# Mutating a nanobody against flagellar FliJ

The target is the flagellar FliJ protein from Bacillaceae: MADSKTLEKLLDLRDRDKQTAQKDYKLSVERFEDVASEMYTLLKKKEDAEAAYQREIGEAPAFVGSLTSHSEYIAKLKTKIARLQTAVGNARKDMETKQDKLTAAYVETKKFERIIERKKEKHQAVVKAEESKQMDEISTLQFNKNRDW

The starting nanobody, numbered sequentially along its chain: QVQLQESGGGLVQAGESLRLSCAASGGTSSIKTMGWFRQAPGKEREFVASISLIWGSTYAMDFVKGRFTISRDNSKNTLYLQMNSLKPEDTAVYYCAAGSRYAPSILEDFYDYWGQGTQVTVSS

Backbone model:
């Protein structure tokens, strides 16, 4: 049963599925962005702390208390980074699952849109063919009329 | 301030390969993702592939998997799209896009900067 009204209802259903998948995806992106931003910040802090540590080693004489403080801070950052890596990975996997689902919903919506578009093109082709037939009939009648004279 | 300039489009025969480039300039330090979209005549613009500049992860649509490869050159702030086994249905204007989000995305709304596009035409 593939009439125009049935196809429009199926398109509406696919569009609602697409909208739901898009909402779920956007929420998963926000969760990923939160943990990814925190991870990036920690990695930058670690990089800066490591550079500061290397500069202090290169200066003579080095103060042992300062080197110890830098070392402890870097170790603390490494621990935070390690814990956050699991959260980032989980958020990424959830986001990727939602993205695949959204992609599938987009493909399904496009399928129904093409079916409806093709039906409209077939209808317009029928209408145009009838108009051309009508014009040919008028032209033939006019030609025959003039030819008798 | 970010400016994106695509290049490498052209006319090719079906089955041939083409490599698109996108040079990014201006305040590019805020860019965390880049991607490619395409728009065939009379069609809506559609997502092709994207890459995270922070993590290196990529995402590509199924219709191009195995044929198109997205990559980048950090030293030149350049994004590439290697397109192999081209088909007439790949004919489109290809757009480079860039955004400040960490996640690659199929949604246009997630990209803040766009190039002017480069035409790819694949003849049968």
């Amino acid at each position: 049963m593939a009439d125009s009204k049935t196809l429009e209802k199926l398109l509406d259903l696919r569009d609602r599925d697409k909208q739901t998948a898009q909402k779920d995806y956007k929420l998963s992106v926000e969760r990923f962005e939160d943990v990814a931003s925190e991870m990036y910040t920690l990695l930058k802090k670690k990089e800066d702390a490591e550079a500061a540590y290397q500069r202090e080693i290169g200066e003579a004489p080095a103060f042992v208390g300062s080197l110890t403080s830098h070392s402890e801070y870097i170790a603390k950052l490494k621990t935070k980074i390690a814990r956050l890596q699991t959260a980032v990975g989980n958020a990424r996997k959830d986001m990727e699952t939602k993205q695949d689902k959204l992609t599938a919903a987009y493909v399904e919506t496009k399928k129904f849109e093409r079916i409806i578009e093709r039906k409209k093109e077939k209808h317009q082709a029928v209408v145009k063919a009838e108009e051309s037939k009508q014009m040919d009939e008028i032209s033939t009648l006019q030609f025959n009329k003039n030819r008798d004279w | 301030q970010v400016q994106l300039q695509e290049s490498g489009g052209g006319l090719v025969q079906a089955g041939e390969s083409l490599r698109l480039s996108c040079a990014a300039s201006g305040g590019t330090s805020s860019i965390k993702t880049m991607g490619w979209f395409r728009q065939a005549p009379g069609k809506e613009r559609e997502f092709v592939a994207s890459i995270s500049l922070i993590w290196g992860s990529t995402y590509a649509m199924d219709f191009v998997k195995g044929r198109f490869t997205i990559s980048r050159d950090n030293s030149k702030n350049t994004l590439y799209l290697q397109m192999n086994s081209l088909k007439p249905e790949d004919t489109a204007v290809y757009y480079c896009a860039a955004g400040s989000r960490y996640a690659p995305s199929i949604l246009e709304d997630f990209y803040d900067y766009w190039g002017q596009g480069t035409q790819v035409t694949v003849s049968s």

All structures and binding effects described here come from computation, not from measurement.

## CDR3 around the target's Tyr25 and Lys26

Round 1 mutates the binder's proline 104 to glutamate and phenylalanine 110 to proline. Pro104 hydrogen-bonds through its backbone to the target's Tyr25, and Phe110 rests against the target's Lys26 and Val29. Computed binding goes down sharply, and the variant cannot be placed reliably on FliJ. Moving a proline may reshape the loop, and an aromatic contact is removed too, but the two effects cannot be separated.

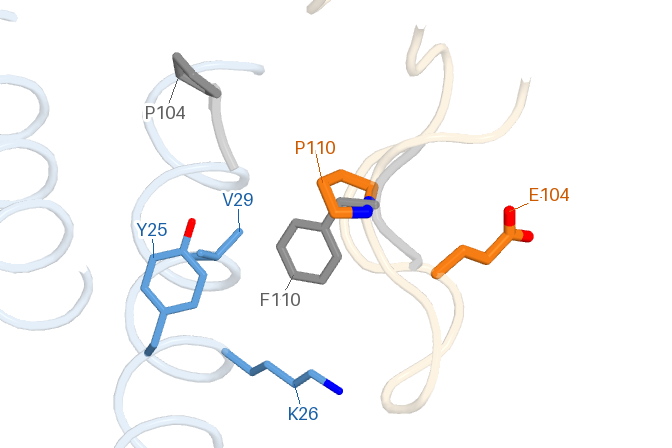
Proline 104 to glutamate and phenylalanine 110 to proline, laid onto the earlier design's pose, with old side chains gray, new ones orange and the target's Tyr25, Lys26 and Val29 blue. Here and below, any dashes link polar atoms that lie close in one sampled model; only those that persist from model to model count as bonds in the text.

Round 2 changes serine 105, which hydrogen-bonds to the target's Tyr25, to aspartate. The variant comes out behind in the prediction. Asp105 keeps the bond but brings a negative charge close to the target's Glu33. Repulsion probably outweighs the contacts gained by the binder's Trp55 and Met61.

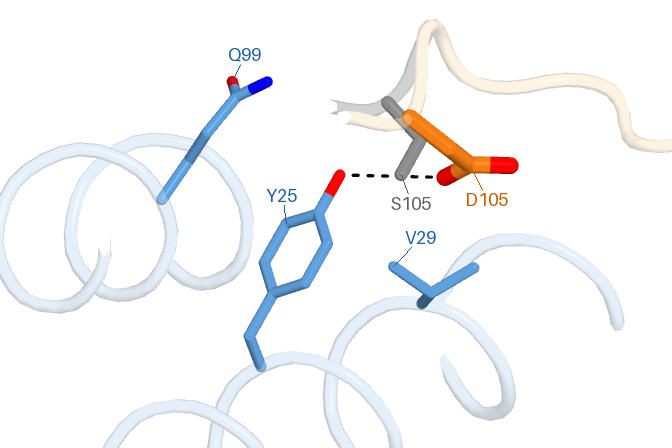
Serine 105 to aspartate, with the target's Tyr25, Val29 and Gln99.

In round 3, aspartate 109, a salt-bridge partner of the target's Lys26, becomes phenylalanine. Predicted binding is reduced. The ring lies against the lysine, but this apparently cannot replace the charge pairing.

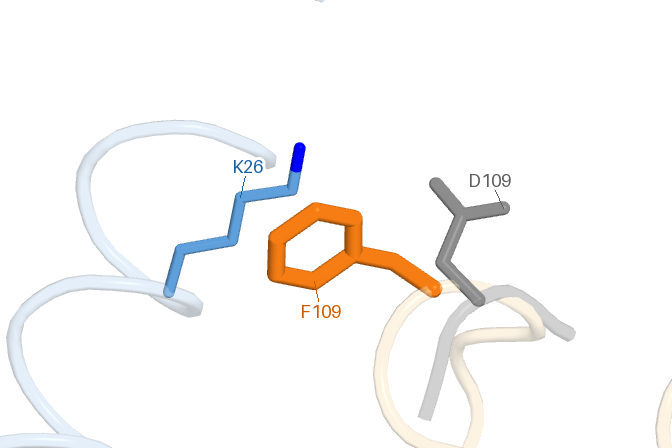
Aspartate 109 to phenylalanine, beside the target's Lys26.

Round 4 mutates both isoleucine 106 and leucine 107 to tyrosine. Ile106 touches the target's Gln99 and Leu102, with a backbone hydrogen bond to Gln99, while Leu107 sits among the target's Gln22, Tyr25, Lys26 and Leu102. This is a far poorer predicted binder, with no dependable pose. The rings may be too bulky for a surface that fits aliphatic side chains, though either mutation could be responsible.

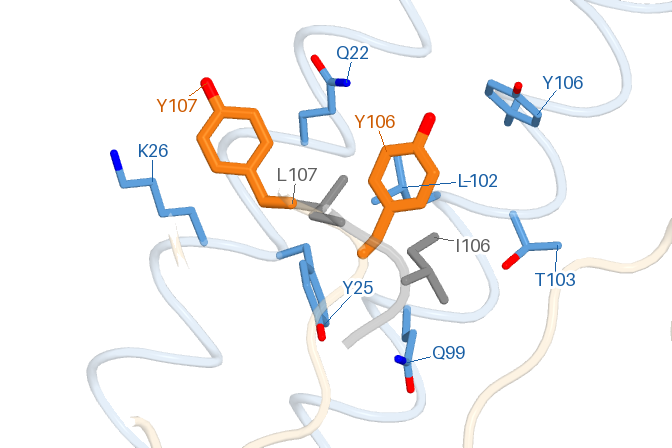
Isoleucine 106 and leucine 107 to tyrosine, with the target's Gln22, Tyr25, Lys26, Gln99, Leu102 and Tyr106.

## CDR3 near the target's Glu33, and neighbouring CDR2

Round 5 combines tyrosine 102 to valine with isoleucine 106 to threonine. Tyr102 lies along the target's Glu33, Ala36, Ser37 and Tyr40, its backbone hydrogen-bonded to Glu33; Ile106 contacts the target's Gln99 and Leu102. Predicted binding is greatly reduced, and no trustworthy complex emerges. Shrinking both side chains plausibly removes too much nonpolar surface.

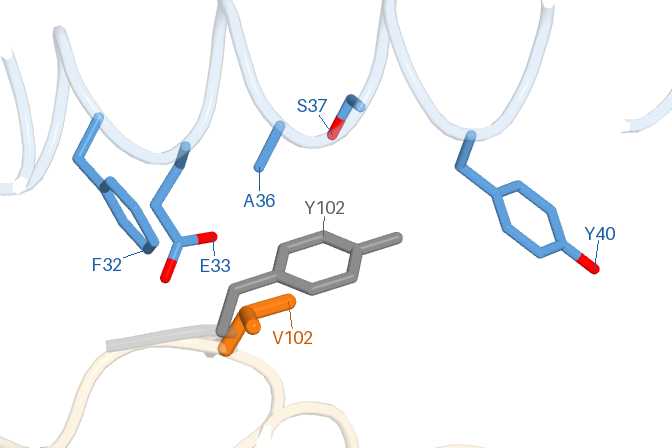
Tyrosine 102 to valine, with the target's Glu33, Ala36, Ser37 and Tyr40.

Round 6 takes serine 105, with its hydrogen bond to the target's Tyr25, to arginine. The variant falls far behind in the prediction and has no convincing pose. Since aspartate also fared poorly, the site may dislike charge of either sign, and arginine may simply be too long.

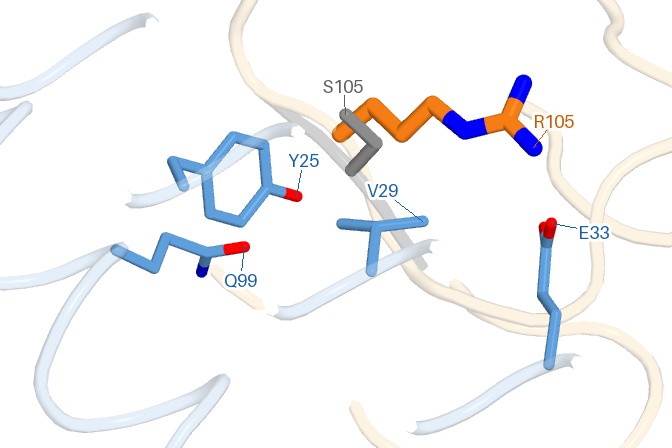
Serine 105 to arginine, with the target's Tyr25, Val29, Glu33 and Gln99.

Round 7 mutates serine 57 in CDR2 to glutamate and tyrosine 102 to phenylalanine. Ser57 only grazes the target's Arg92, while Tyr102 covers the target's helix from Glu33 to Tyr40. Computed binding goes up, making this the best design so far, and both mutations carry forward. Glu57 lies against Arg92 and forms a salt bridge with it, and Phe102 keeps the tyrosine's contacts. The charge pair is a plausible explanation, but neither mutation is tested alone.

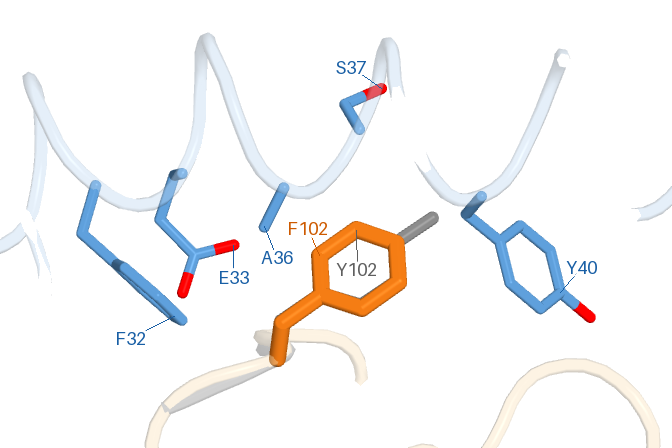
Tyrosine 102 to phenylalanine, with the target's Glu33, Ala36, Ser37 and Tyr40.

Round 8 changes the new phenylalanine 102, on that same helical surface, to arginine. The result is a poorer predicted binder. Arg102 keeps the backbone bond to the target's Glu33 but none of the ring's packing, and the binder's Ile54, Arg101 and Ala103 also lose contacts. Despite small gains elsewhere, a flexible, charged chain seems a poor substitute for a flat ring.

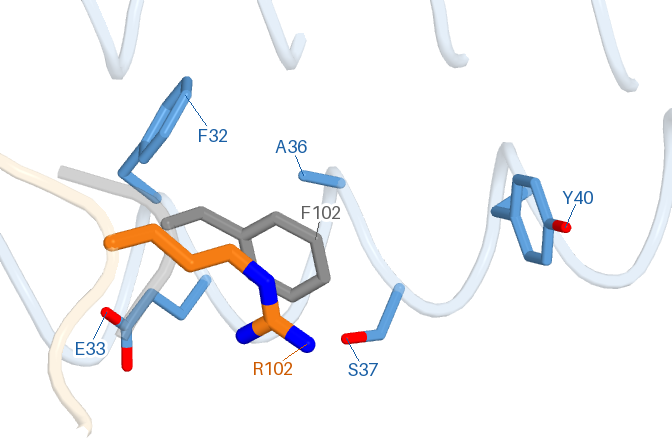
Phenylalanine 102 to arginine, with the target's Phe32, Glu33, Ala36, Ser37 and Tyr40.

In round 9, tyrosine 59 in CDR2 becomes arginine. The tyrosine leans on the target's Gln99 and hydrogen-bonds to its Asp100 and Thr103. Predicted binding is essentially unchanged, and the mutation is not kept. Arg59 still touches Gln99 and swaps the hydrogen bonds for a salt bridge to the target's Glu96, apparently an even trade.

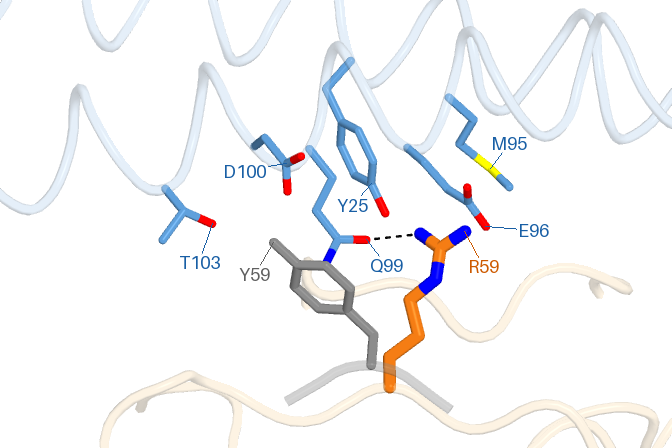
Tyrosine 59 to arginine, with the target's Glu96, Gln99, Asp100 and Thr103.

Round 10 mutates phenylalanine 102, which spans the target's Glu33 to Tyr40, to leucine. Computed binding goes down. The leucine reaches only the target's Ala36 and Ser37. Its backbone bond to Glu33 disappears, as does that of the binder's Ala103, although the binder's Arg101 gains a salt bridge there. Being nonpolar is apparently not enough, and the ring's breadth may help seat the loop.

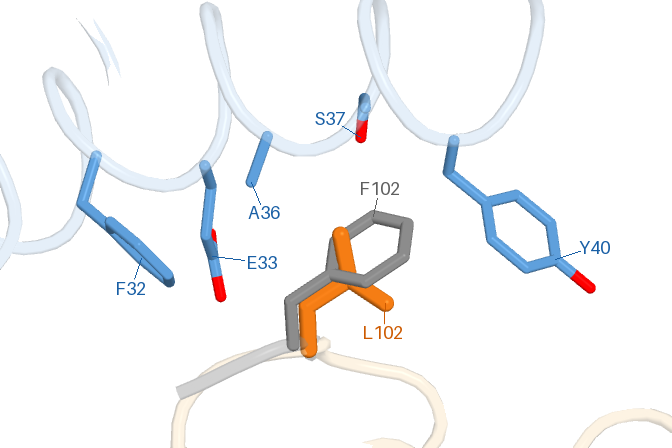
Phenylalanine 102 to leucine, with the target's Glu33, Ala36, Ser37 and Tyr40.

## CDR3 at the target's Lys26

Round 11 pairs leucine 107 to glutamine with aspartate 109 to asparagine. Leu107 nestles among the target's Gln22, Tyr25, Lys26 and Leu102, and Asp109 forms the salt bridge to Lys26. The variant comes out behind in the prediction. Gln107 retains only the Tyr25 contact, and the neutral Asn109 makes no lasting contact with FliJ. Lost packing and lost charge could both contribute.

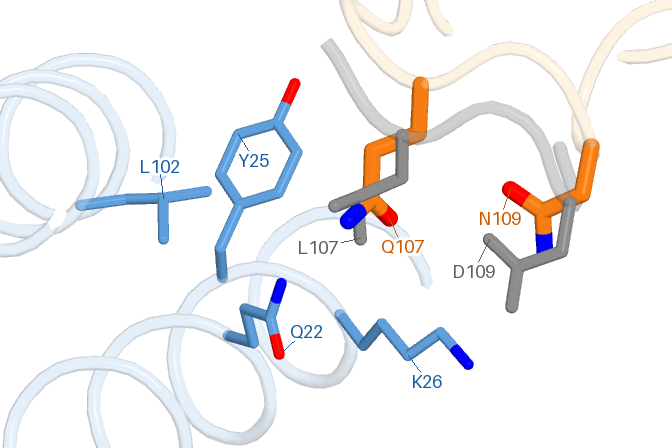
Leucine 107 to glutamine and aspartate 109 to asparagine, with the target's Gln22, Tyr25, Lys26 and Leu102.

## The loops around the target's Ala36, Tyr40 and Gln99

Round 12 mutates both tyrosine 59 and phenylalanine 102 to leucine. The former contacts the target's Gln99, Asp100 and Thr103, and the latter its Glu33 to Tyr40 surface. Computed binding drops steeply, leaving no reliable pose. The setback exceeds that of the position 102 leucine alone, suggesting that Leu59, whose side chain cannot hydrogen-bond, adds to the cost in this combination.

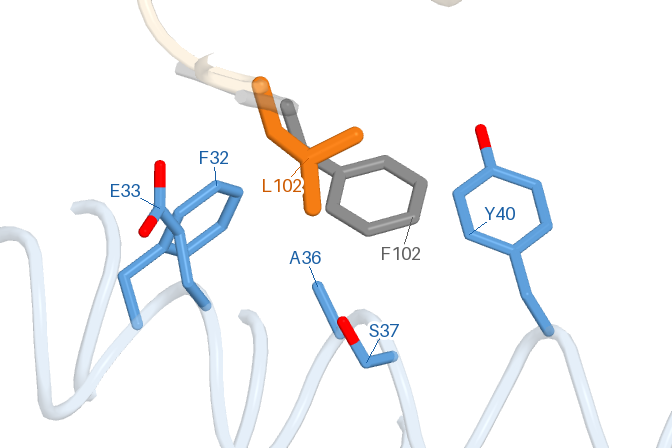
Phenylalanine 102 to leucine, with the target's Phe32, Glu33, Ala36, Ser37 and Tyr40.

Round 13 changes tryptophan 55 to phenylalanine and tyrosine 59 to serine. Trp55 rests on the target's Ala36, while Tyr59 touches its Gln99 and bonds to Asp100 and Thr103. Predicted binding is improved, and both mutations join the best design so far. Phe55 contacts the target's Ala36 and Met39, whereas Ser59 merely brushes Met95 and Gln99. In CDR3, Ile106 gains packing and a backbone bond with the target's Tyr25, while Ser105 loses its bond there and some other packing is lost. Smaller side chains may let the binder settle differently, but these mixed changes do not clearly explain the gain.

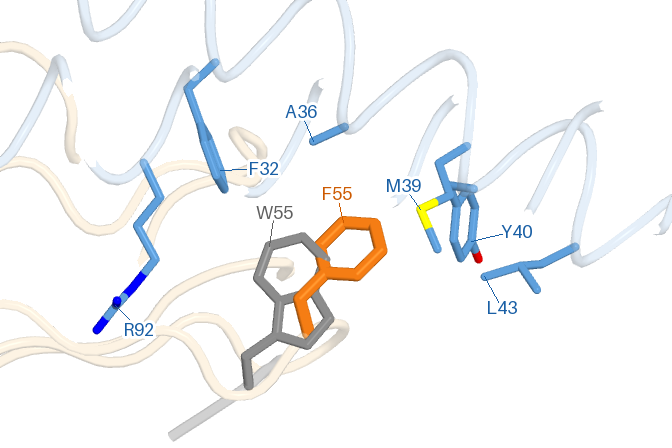
Tryptophan 55 to phenylalanine, with the target's Phe32, Ala36, Met39 and Tyr40.

Round 14 mutates lysine 32 in CDR1 to tyrosine and serine 59 to tryptophan. Lys32 lies against the target's Tyr40, and Ser59 has only faint contact with its Met95 and Gln99. This is a much poorer predicted binder. Tyr32 hardly reaches Tyr40, while Trp59 presses on Gln99 and the binder's Ala103 regains the target's Met95. The weakened Tyr40 contact or tryptophan's bulk might be responsible, but the contacts leave so large a drop unexplained.

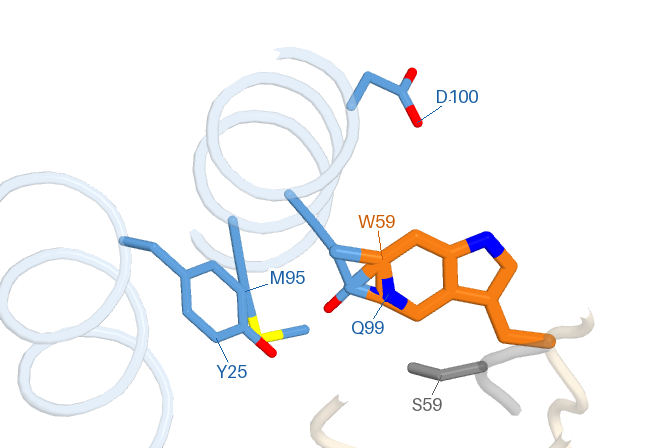
Serine 59 to tryptophan, with the target's Tyr25, Met95, Gln99 and Asp100.

## CDR3 at the target's Val29

Round 15 changes serine 105, now only in light contact with the target's Tyr25 and Val29, to valine. The variant comes out ahead in the prediction and is kept. Val105 packs against Val29, and a compact nonpolar group probably suits this spot better than the charged ones tried earlier. Other shifts may contribute: the binder's framework Lys43 pairs with the target's Glu117, and the binder's Glu46 and Ser59 hydrogen-bond to the target's Tyr106 and Gln99, respectively. Phe55 loses its contact with the target's Met39.

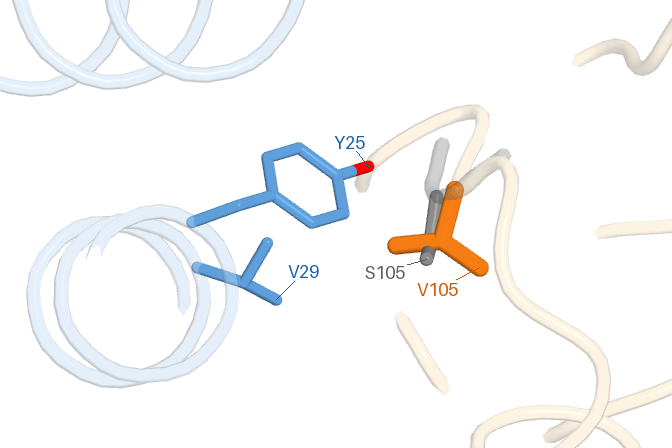
Serine 105 to valine, with the target's Tyr25 and Val29.

## What FliJ wants from a binder

The best design overall carries Phe55, Glu57, Ser59, Phe102 and Val105. It is a far better predicted binder than the starting nanobody, and its interface is modelled with confidence.

Its sequence is: QVQLQESGGGLVQAGESLRLSCAASGGTSSIKTMGWFRQAPGKEREFVASISLIFGETSAMDFVKGRFTISRDNSKNTLYLQMNSLKPEDTAVYYCAAGSRFAPVILEDFYDYWGQGTQVTVSS

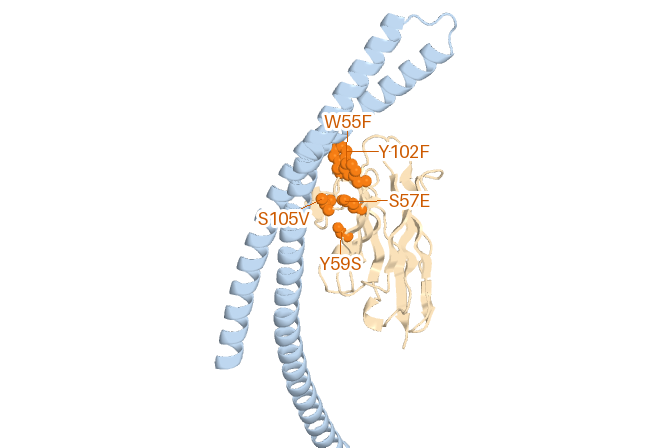
The whole final complex, with FliJ pale blue, the binder pale orange and the side chains that differ from the start as orange spheres.

The predictions favor a CDR3 that carries most of the interface across FliJ's helices. Binder position 102 calls for an aromatic ring along the target's Glu33 to Tyr40, and position 105 for a small nonpolar side chain against Val29. Ile106, Leu107 and Phe110 cover the area around the target's Tyr25 and look worth keeping, as does Pro104, although each was changed only in a paired mutation.

Around this core, the modelled interface favors complementary charges: the binder's Asp109 with the target's Lys26, Glu57 with Arg92, and the untested Arg101 with Glu30. In CDR2, phenylalanine 55 and serine 59 are favored as a pair, and position 59 also accepts the polar tyrosine and arginine.

The predictions argue against charge at binder position 105, losing the ring at 102 and removing the acid at 109. Less certainly, they disfavor tyrosine or small polar replacements at 106 and 107, and leucine or tryptophan at 59.